# Fitting a minibinder to the TipA surface

A tyrosine flanked by arginines is the landmark of this site on TipA, an HTH-type transcriptional activator from Streptococcus. Our binder is a 63-residue minibinder with three helices and an acidic N-terminal loop. All structures and outcomes here come from computation, and none has been measured.

Target sequence, possibly a single domain: MSTFSTGELAKAAEVSVRTVQYYDQRGILTPSKVTEGGRRIYHESDLERLKVICFLRDLDFSINQIKNLSQEENREQVLELLLTDQIESLEKSSKEIEVKLKRARHLQKVTAKRSQLSLDDLSDISRLMENQKSWHHLQWRIYGSIVLISPSLSGKSTDC

Starting binder: SDDDDDDYSAADLARWEAEERERDERSAADPGSRENARRLVRHVSPSWAAELREQYGLDEDDQ

Modelled complex:
């Protein structure tokens, strides 16, 4: 029967010793045995449990969700409901990150095309970053400023 | 090392507990998570159902 100290368990699961201690304190990974000297002893099944805990934590499950799930009789049905919620949350976060990435790439492209940016352009961009629906309009305003600076194109702006 | 043990003490624990609290509060404010919690309370033990009702403010919804 393989046994681990707290440090050996942490190393095997590639987590910090503090993480193992915290999970013990929160009641989701208690040691299989505590010696007369107060040393914690974990078994190989505890390593397997820690790996599952780490997997769920990486998916942003709370410690209370993991603890309560482990105590439920209907674990499969409850896990499915928890996963449904977590998948929806992760999808929402992914979409938000994609939006921010698109905004950053557009700004990078716009600023690289302009050798001179006015403070007004930056103020408009800052306001647009809070309202994604206006991003297309800001892009045209920035390009319009470039066109108005060009002598060959400034003669066309009078019909606006 | 002993320095690492000192770093683990009350300050680290307080920080981790604050992060868990913020995670729970963010979830409680999310309408999708509240709706999932309404479904969940019908399938869990009474003690966990009570925790969910408190976390997501479901007492009136589950009358």
């Amino acid at each position: 029967m393989s046994t681990f100290s707290t440090g050996e368990l942490a190393k095997a699961a590639e987590v910090s010793v503090r993480t193992v201690q915290y999970y013990d304190q929160r009641g989701i990974l208690t040691p299989s045995k505590v010696t007369e000297g107060g040393r914690r002893i974990y078994h190989e099944s505890d390593l397997e449990r820690l790996k599952v805990i780490c997997f769920l934590r990486d998916l942003d499950f709370s410690i209370n969700q993991i603890k309560n799930l482990s105590q439920e009789e209907n674990r499969e049905q409850v896990l499915e409901l928890l996963l449904t919620d977590q998948i929806e949350s992760l999808e929402k976060s992914s979409k938000e990150i994609e939006v921010k990435l698109k905004r950053a790439r557009h700004l990078q492209k716009v600023t690289a095309k302009r050798s001179q940016l006015s403070l007004d352009d930056l103020s408009d961009i800052s306001r647009l970053m809070e309202n994604q629906k206006s991003w297309h309009h800001l892009q045209w305003r920035i390009y319009g400023s470039i066109v108005l600076i060009s002598p060959s194109l400034s003669g066309k702006s009078t019909d606006c | 090392s002993d320095d690492d043990d000192d770093d683990y003490s009350a300050a680290d624990l307080a920080r981790w507990e604050a992060e868990e609290r913020e995670r729970d509060e963010r979830s409680a404010a999310d309408p999708g998570s509240r709706e999932n919690a309404r479904r969940l309370v019908r399938h869990v033990s009474p003690s966990w159902a009570a925790e969910l009702r408190e976390q997501y403010g479901l007492d009136e919804d589950d009358q």

At the outset, the binder's first helix lays Trp16 against the target's Arg18 and Tyr22. Its second helix runs past the target's Leu81 and Asp85, and its third sets Trp48 against the target's Leu69 and Val78. Mutations always refer to the binder, and each candidate is built on the running best and compared with it.

## 1. Asn36His

Asn36, in the second helix, hydrogen-bonds to the target's Asp85 and Glu88. The predicted result of Asn36His is a neutral change. Histidine still rests against Asp85 but makes neither bond, and the binder's Arg23 loses its salt bridge to the target's Asp60. These interactions may contribute little here, and the starting design stays.

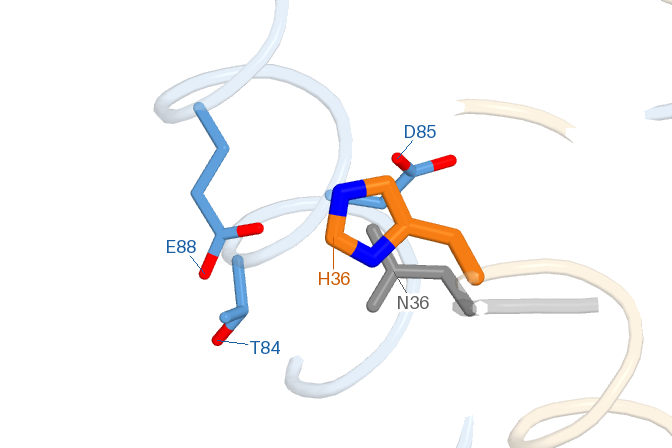
Asn36His near the target's Thr84, Asp85 and Glu88, with the old side chain in gray, the new one in orange and target residues in blue. These views use one predicted model apiece and draw its polar contacts as dashes; the description keeps to bonds found in a majority of the models.

## 2. Glu17Asp

Glu17, in the first helix, only grazes the target's Tyr22 and Gln25. Taken on its own, Glu17Asp appears to favor binding in the model. Aspartate hydrogen-bonds to Tyr22 and forms a salt bridge with the target's Arg26, although the binder's Arg23 again loses its bridge. The charge is unchanged, so the shorter side chain probably places it better. This becomes the running best.

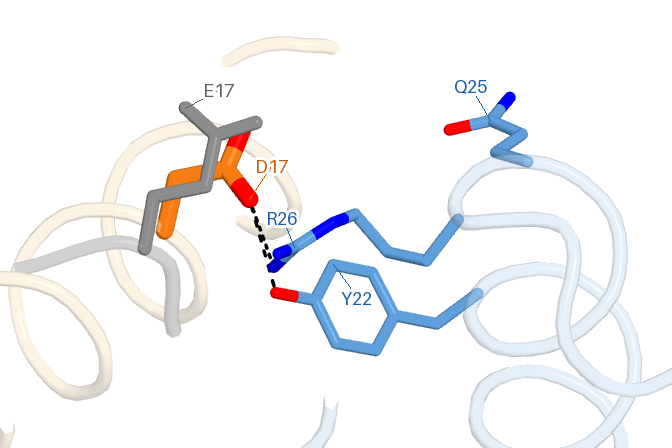
Glu17Asp with the target's Tyr22, Gln25 and Arg26.

## 3. Asp17Ser

Serine replaces the aspartate that engages the target's Tyr22 and Arg26. With Asp17Ser, the predicted affinity falls. The model cannot place this binder reliably, so there are no new contacts to read. Serine can hydrogen-bond but has no charge to offer Arg26, which may explain the loss. Asp17 stays.

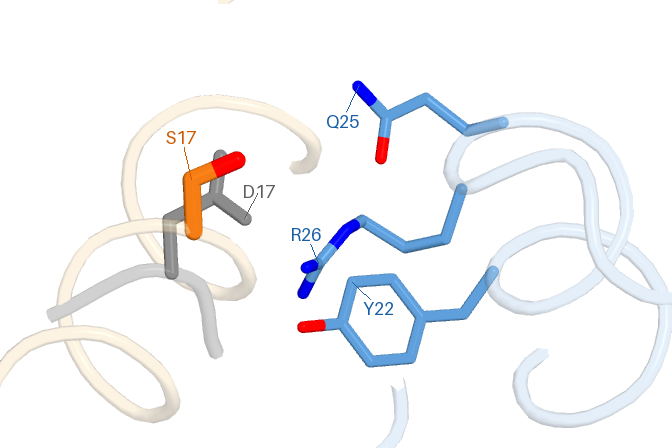
Asp17Ser with the target's Tyr22, Gln25 and Arg26.

## 4. Glu20Asp and Asn36Arg

Glu20, in the first helix, pairs with the target's Arg57 and leans on its Ile63, while Asn36 touches its Asp85. Together, the mutations are predicted to make a looser binder than the running best. No trustworthy pose emerges. Aspartate may fall short of Arg57, or arginine may be too bulky at 36; we cannot separate the effects, and neither is kept.

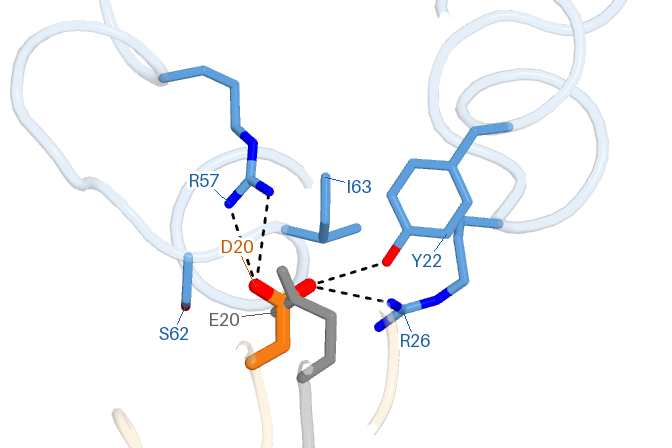
Glu20Asp with the target's Arg57, Ser62 and Ile63.

## 5. Leu13Ile and Asp17Glu

Leu13, in the first helix, lies against the target's Tyr22, and Asp17 bonds to that tyrosine and to the target's Arg26. The computed outcome is a setback, and the pair is dropped. The binder's placement becomes uncertain. Restoring glutamate undoes the earlier gain and could be explanation enough, so we learn little about isoleucine.

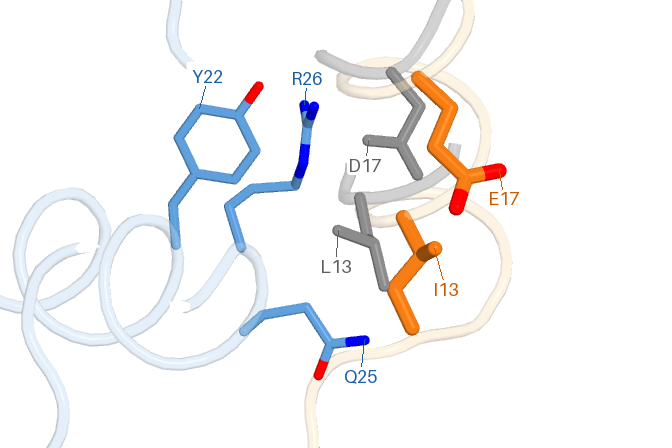
Asp17Glu and Leu13Ile with the target's Tyr22, Gln25 and Arg26.

## 6. Asp7Tyr and Val44His

Asp7, in the N-terminal loop, makes a backbone hydrogen bond with the target's Arg18. Val44, in the loop after the second helix, touches the target's Val78. Taken together, the mutations appear to disfavor binding strongly in the model, and both are discarded. There is no dependable pose to inspect. Removing an acid near arginines could hurt, as could crowding a small nonpolar contact with histidine.

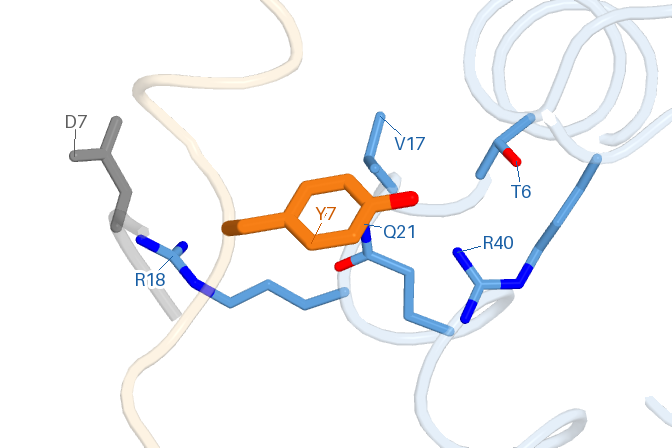
Asp7Tyr near the target's Arg18, Gln21 and Arg40, with the variant laid onto the earlier design's pose.

## 7. Asn36His

This mutation returns, now alongside Asp17, in a design where Asn36 simply touches the target's Asp85. With Asn36His, the predicted affinity stays about where it was. Histidine keeps that contact, adds one with the target's Leu81 and hydrogen-bonds to the leucine's backbone. The extra contacts bring no evident benefit, so Asn36 remains.

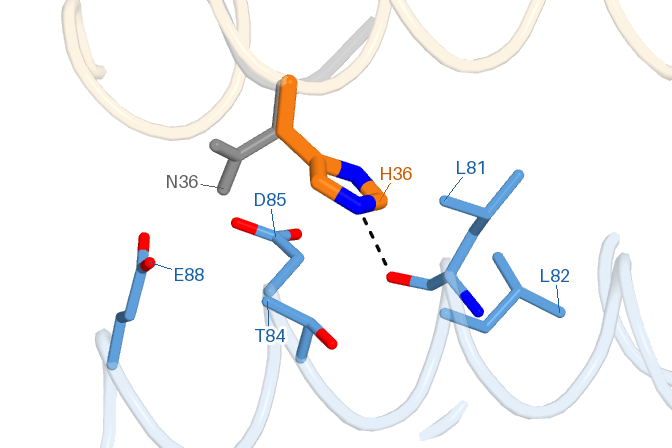
Asn36His with the target's Leu81, Asp85 and Glu88.

## 8. Tyr8Leu

Tyr8, in the N-terminal loop, rests against the target's Arg18 and Gln21. Tyr8Leu is predicted to give a tighter binder, and it becomes the running best. Leucine keeps those neighbors, reaches the target's Tyr22 and makes a backbone hydrogen bond with its Gln25.

Farther along the loop, the binder's Asp3 gains a backbone hydrogen bond with Gln21, and its Asp4 meets the target's Thr6 and Val17. The smaller side chain seems to let the whole loop settle onto the surface.

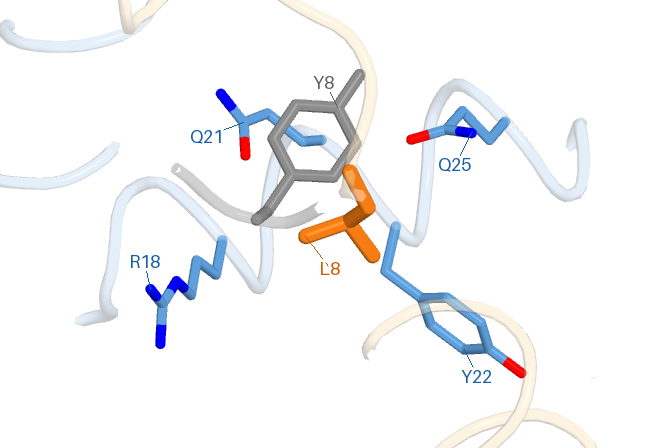
Tyr8Leu with the target's Arg18, Gln21, Tyr22 and Gln25, with the old binder laid onto the new pose.

## 9. Asn36Gln and Glu51Asn

Asn36 touches the target's Asp85, and Glu51, in the third helix, hydrogen-bonds to the target's Asn64 and Asn68. The prediction for this pair is a setback, and it is not kept. Gln36 gains a hydrogen bond to Asp85, but Asn51 finds no lasting partner. Elsewhere, the binder's Asp24 bonds to Asn64 and its Asp30 loses a salt bridge to the target's Lys92. Lost reach at 51 is a plausible cause, though it is not tested alone.

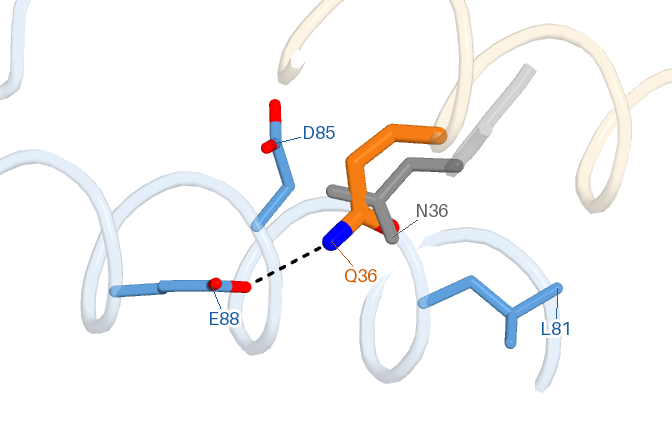
Asn36Gln with the target's Leu81, Asp85 and Glu88.

## 10. Asp7Asn and Arg23Tyr

Asp7 now touches the target's Gln25 and pairs with its Arg40. Arg23, in the first helix, again bridges to the target's Asp60 and touches its Ser62, despite the like charge of its Arg57 nearby. In combination, the mutations appear to disfavor binding in the model.

Asn7 still hydrogen-bonds to Arg40, and Tyr23 keeps a bond to the Asp60 backbone, but neither can form a salt bridge. The binder's Trp16 also slips off the target's Arg18. These losses probably outweigh any relief from repulsion, and the running best stands.

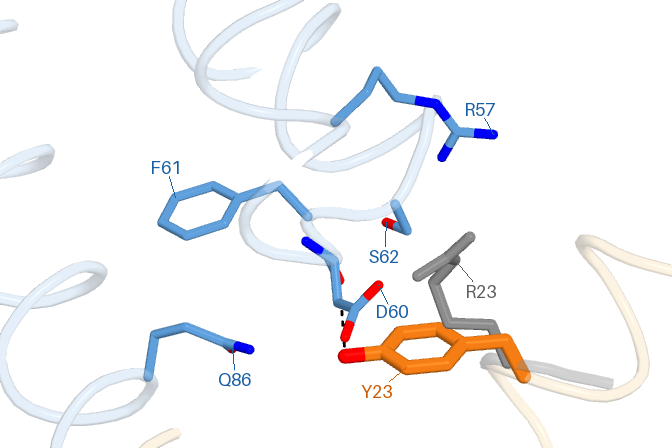
Arg23Tyr with the target's Arg57, Asp60 and Ser62.

## 11. Asp17Thr and Leu40Ala

Asp17 holds the target's Tyr22 and Arg26, while Leu40, in the second helix, covers the target's Leu81. With both mutations, the computed affinity falls. Each replacement hardly reaches its former partners, and the binder's Leu8 leaves the target's Gln21. Losing the charge pair, the hydrophobic contact or both could account for this, and the original residues stay.

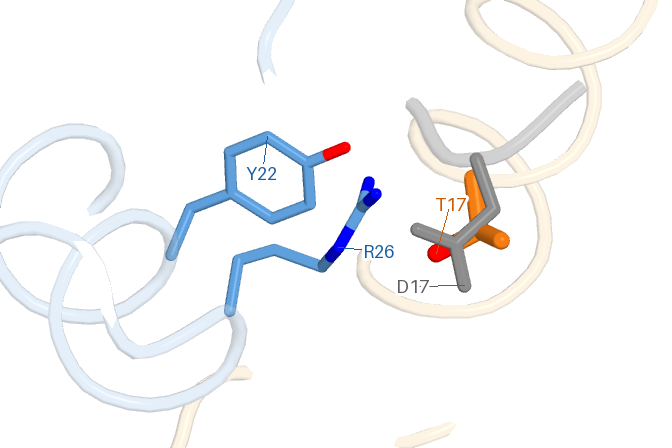
Asp17Thr with the target's Tyr22 and Arg26.

## 12. Asp30Thr

Asp30, in the loop between the first two helices, forms a salt bridge with the target's Lys92. Asp30Thr likely loosens the binder, according to the model. Threonine makes no persistent contact, while the binder's Leu8 picks up the target's Gln25. An acid near the lysine seems useful even in a loop, and Asp30 is retained.

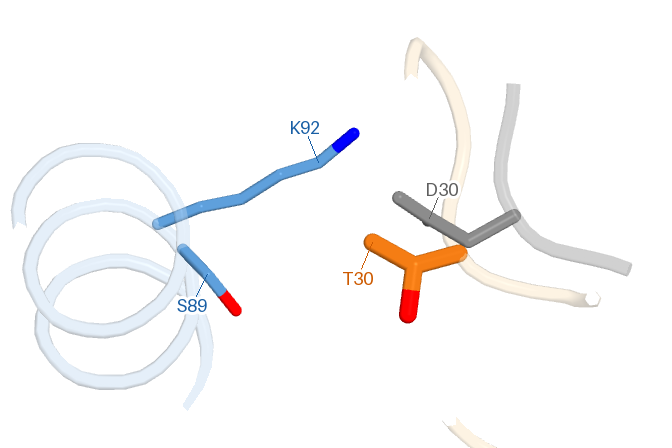
Asp30Thr with the target's Ser89 and Lys92.

## 13. Arg23Phe and Ser33Thr

Arg23 bonds to both the side chain and backbone of the target's Asp60. Ser33, in the second helix, hydrogen-bonds to the target's Asp85. The predicted result is a large setback, so neither mutation is kept.

Phe23 lies against the target's Asp60 and Ser62 without bonding to them, and Thr33 has no stable contact. The binder's Glu20 also loses its hydrogen bond to the backbone of the target's Ile63. Polar interactions fail at separate sites, and the damage may be shared.

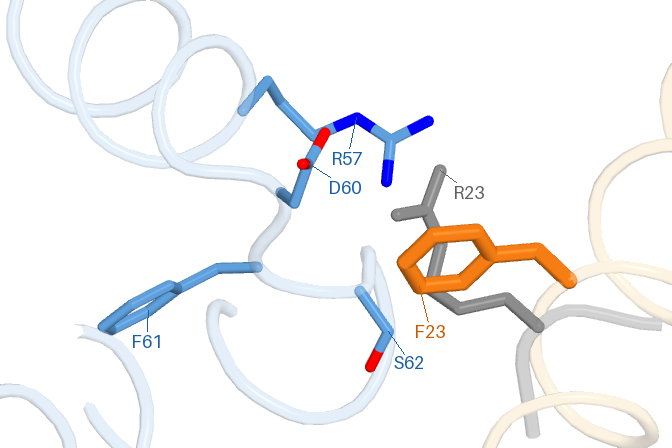
Arg23Phe with the target's Arg57, Asp60 and Ser62.

## 14. Glu20Gln

Glu20 bridges to the target's Arg57, touches its Ile63 and hydrogen-bonds to that residue's backbone. By itself, Glu20Gln appears to disfavor binding in the model. Glutamine still touches Ile63 but makes neither polar interaction. Elsewhere, the binder's Leu8 meets the target's Gln25, and the binder's Arg15 comes close to the like charge of the target's Arg18. Since glutamine is nearly the same shape, the missing charge is the likely cause. Glu20 stays.

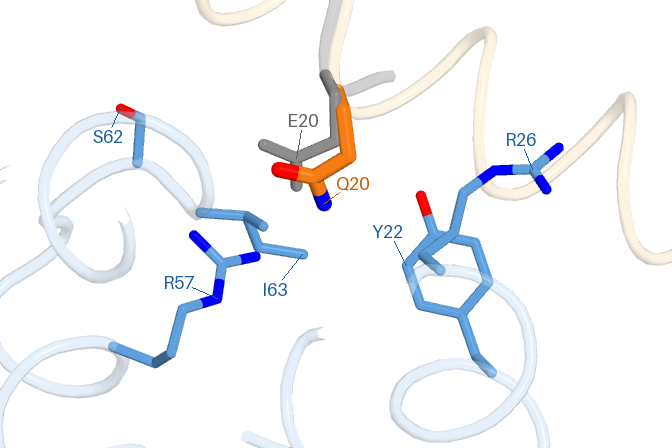
Glu20Gln with the target's Arg57, Ser62 and Ile63.

## 15. His43Asn

His43, late in the second helix, hydrogen-bonds to the target's Gln77 and lies against both it and the target's Leu81. With His43Asn, the predicted affinity hardly moves. Asparagine preserves the hydrogen bond and the Leu81 contact, suggesting that the ring is dispensable. The binder's Asn36 also bonds to the target's Glu88, and its Trp48 reaches the target's Leu82. With no net gain, His43 remains.

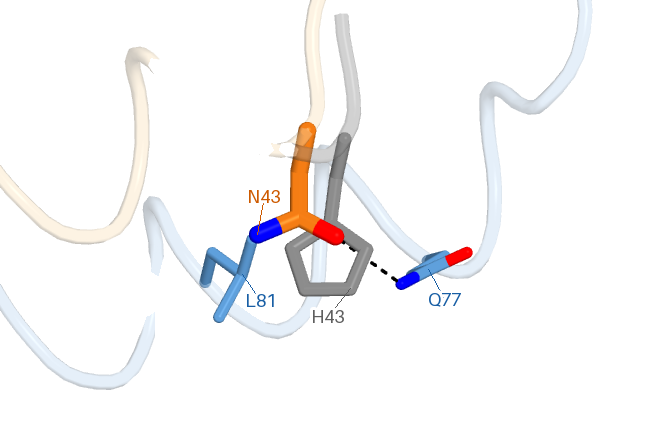
His43Asn with the target's Gln77 and Leu81.

## 16. Leu13Lys and Ser33His

Leu13 rests on the target's Tyr22, and Ser33 hydrogen-bonds to the target's Asp85. Together, the mutations are predicted to make a tighter binder, and both enter the running best.

Lys13 lies along the target's Tyr22 and Gln25, presumably using the hydrocarbon part of its side chain. His33 keeps the bond to Asp85, fits against it and adds a bond to the target's Ser89. The binder's Leu8 loses touch with the target's Gln21. Both new side chains cover more of the target, but neither can be credited alone.

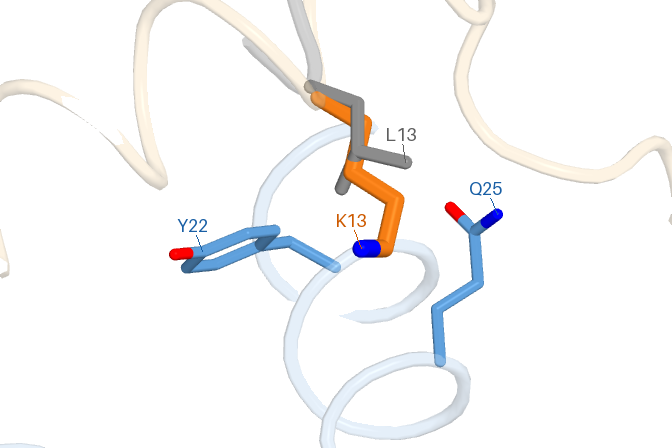
Leu13Lys with the target's Tyr22 and Gln25.

## 17. Leu8Tyr

Leu8 sits against the target's Arg18 and Tyr22, with a backbone hydrogen bond to its Gln25. The computed outcome of Leu8Tyr is a large setback. Tyrosine touches all of these and the target's Gln21, but the backbone bond disappears, along with the contacts that the binder's Asp3 and Asp4 gained with leucine. This reversal supports the idea that the ring keeps the loop from seating. Leu8 stays.

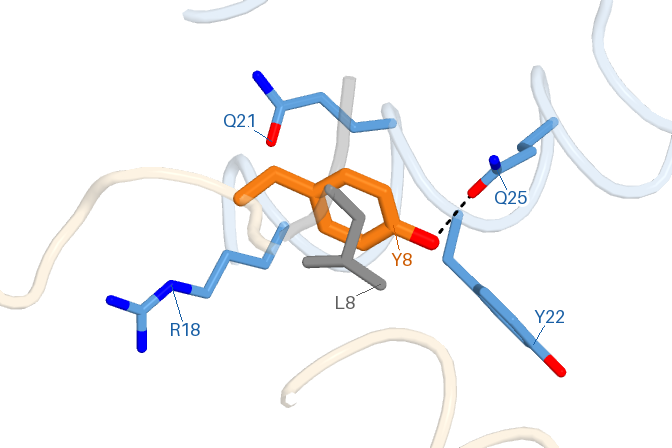
Leu8Tyr with the target's Arg18, Gln21, Tyr22 and Gln25.

## 18. Glu20Leu

Leucine replaces the glutamate that links the target's Arg57 to the backbone of its Ile63. Taken alone, Glu20Leu appears to disfavor binding strongly in the model, and it is dropped. The binder no longer has a well-defined placement. Leucine might suit the Ile63 side chain, but it can satisfy neither polar partner, which probably matters more.

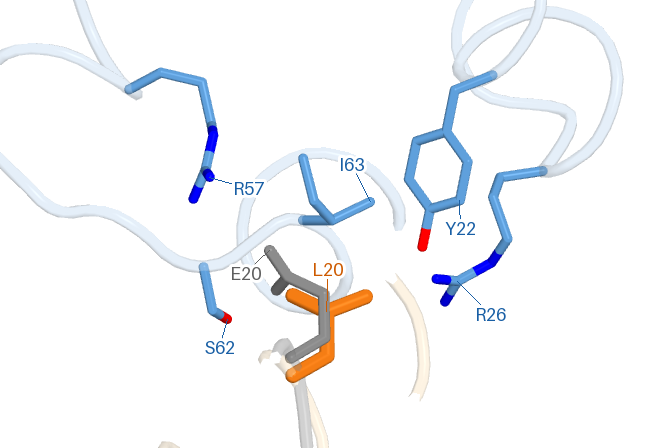
Glu20Leu with the target's Arg57, Ser62 and Ile63.

## 19. Glu20Asn

Asparagine now replaces the same glutamate beside the target's Arg57 and Ile63. With Glu20Asn, the predicted affinity falls sharply, and Glu20 is kept. Asn20 hydrogen-bonds to Arg57 and touches Ile63, but the salt bridge and the bond to the backbone are gone. It is both neutral and short, which may be why it fares worse than glutamine did.

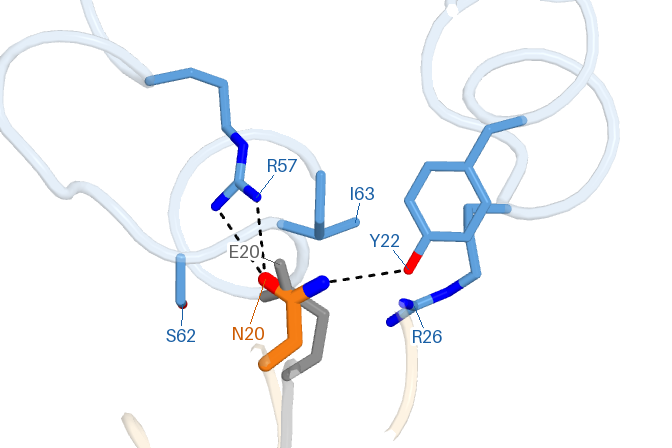
Glu20Asn with the target's Arg57, Ser62 and Ile63.

## What this target wants

The best design overall is candidate 16, carrying Tyr8Leu, Leu13Lys, Glu17Asp and Ser33His. It is predicted to bind far better than the starting design, and its interface is modelled with confidence.

Final binder: SDDDDDDLSAADKARWDAEERERDERSAADPGHRENARRLVRHVSPSWAAELREQYGLDEDDQ

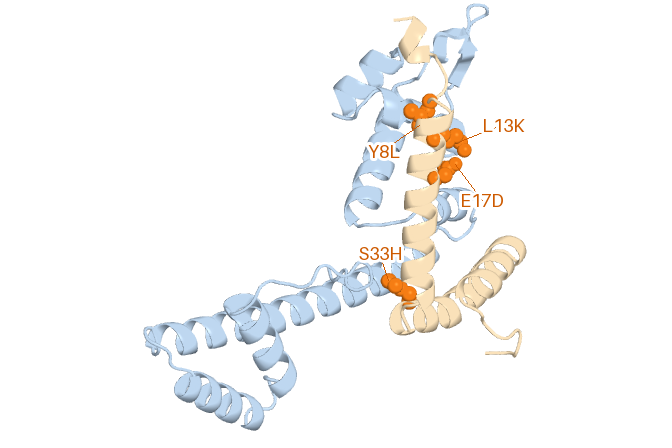
The final complex, with the target in pale blue, the binder in pale orange and the side chains that differ from the start as orange spheres.

The predictions favor acids of the right length facing the target's arginines: a short aspartate at binder position 17 for Arg26 and Tyr22, and a glutamate at 20 for Arg57 and the Ile63 backbone. At 8 they favor leucine, which seems to let the acidic loop lie against the target. Lys13 and His33 are favored as a pair.

The binder's Trp16 and Trp48 provide broad packing, although neither is varied here. Asp7, Arg23, Leu40, Val44 and Glu51 look worth preserving, on the weaker evidence of paired mutations. Asp30 is preferred to threonine, though its salt bridge is absent from the final model. Histidine at 36 and asparagine at 43 are tolerated without benefit.

Above all, the predictions argue against neutral residues at 17 or 20, and against a bulky tyrosine at 8, whose extra local contacts appear to come at the expense of the loop around it.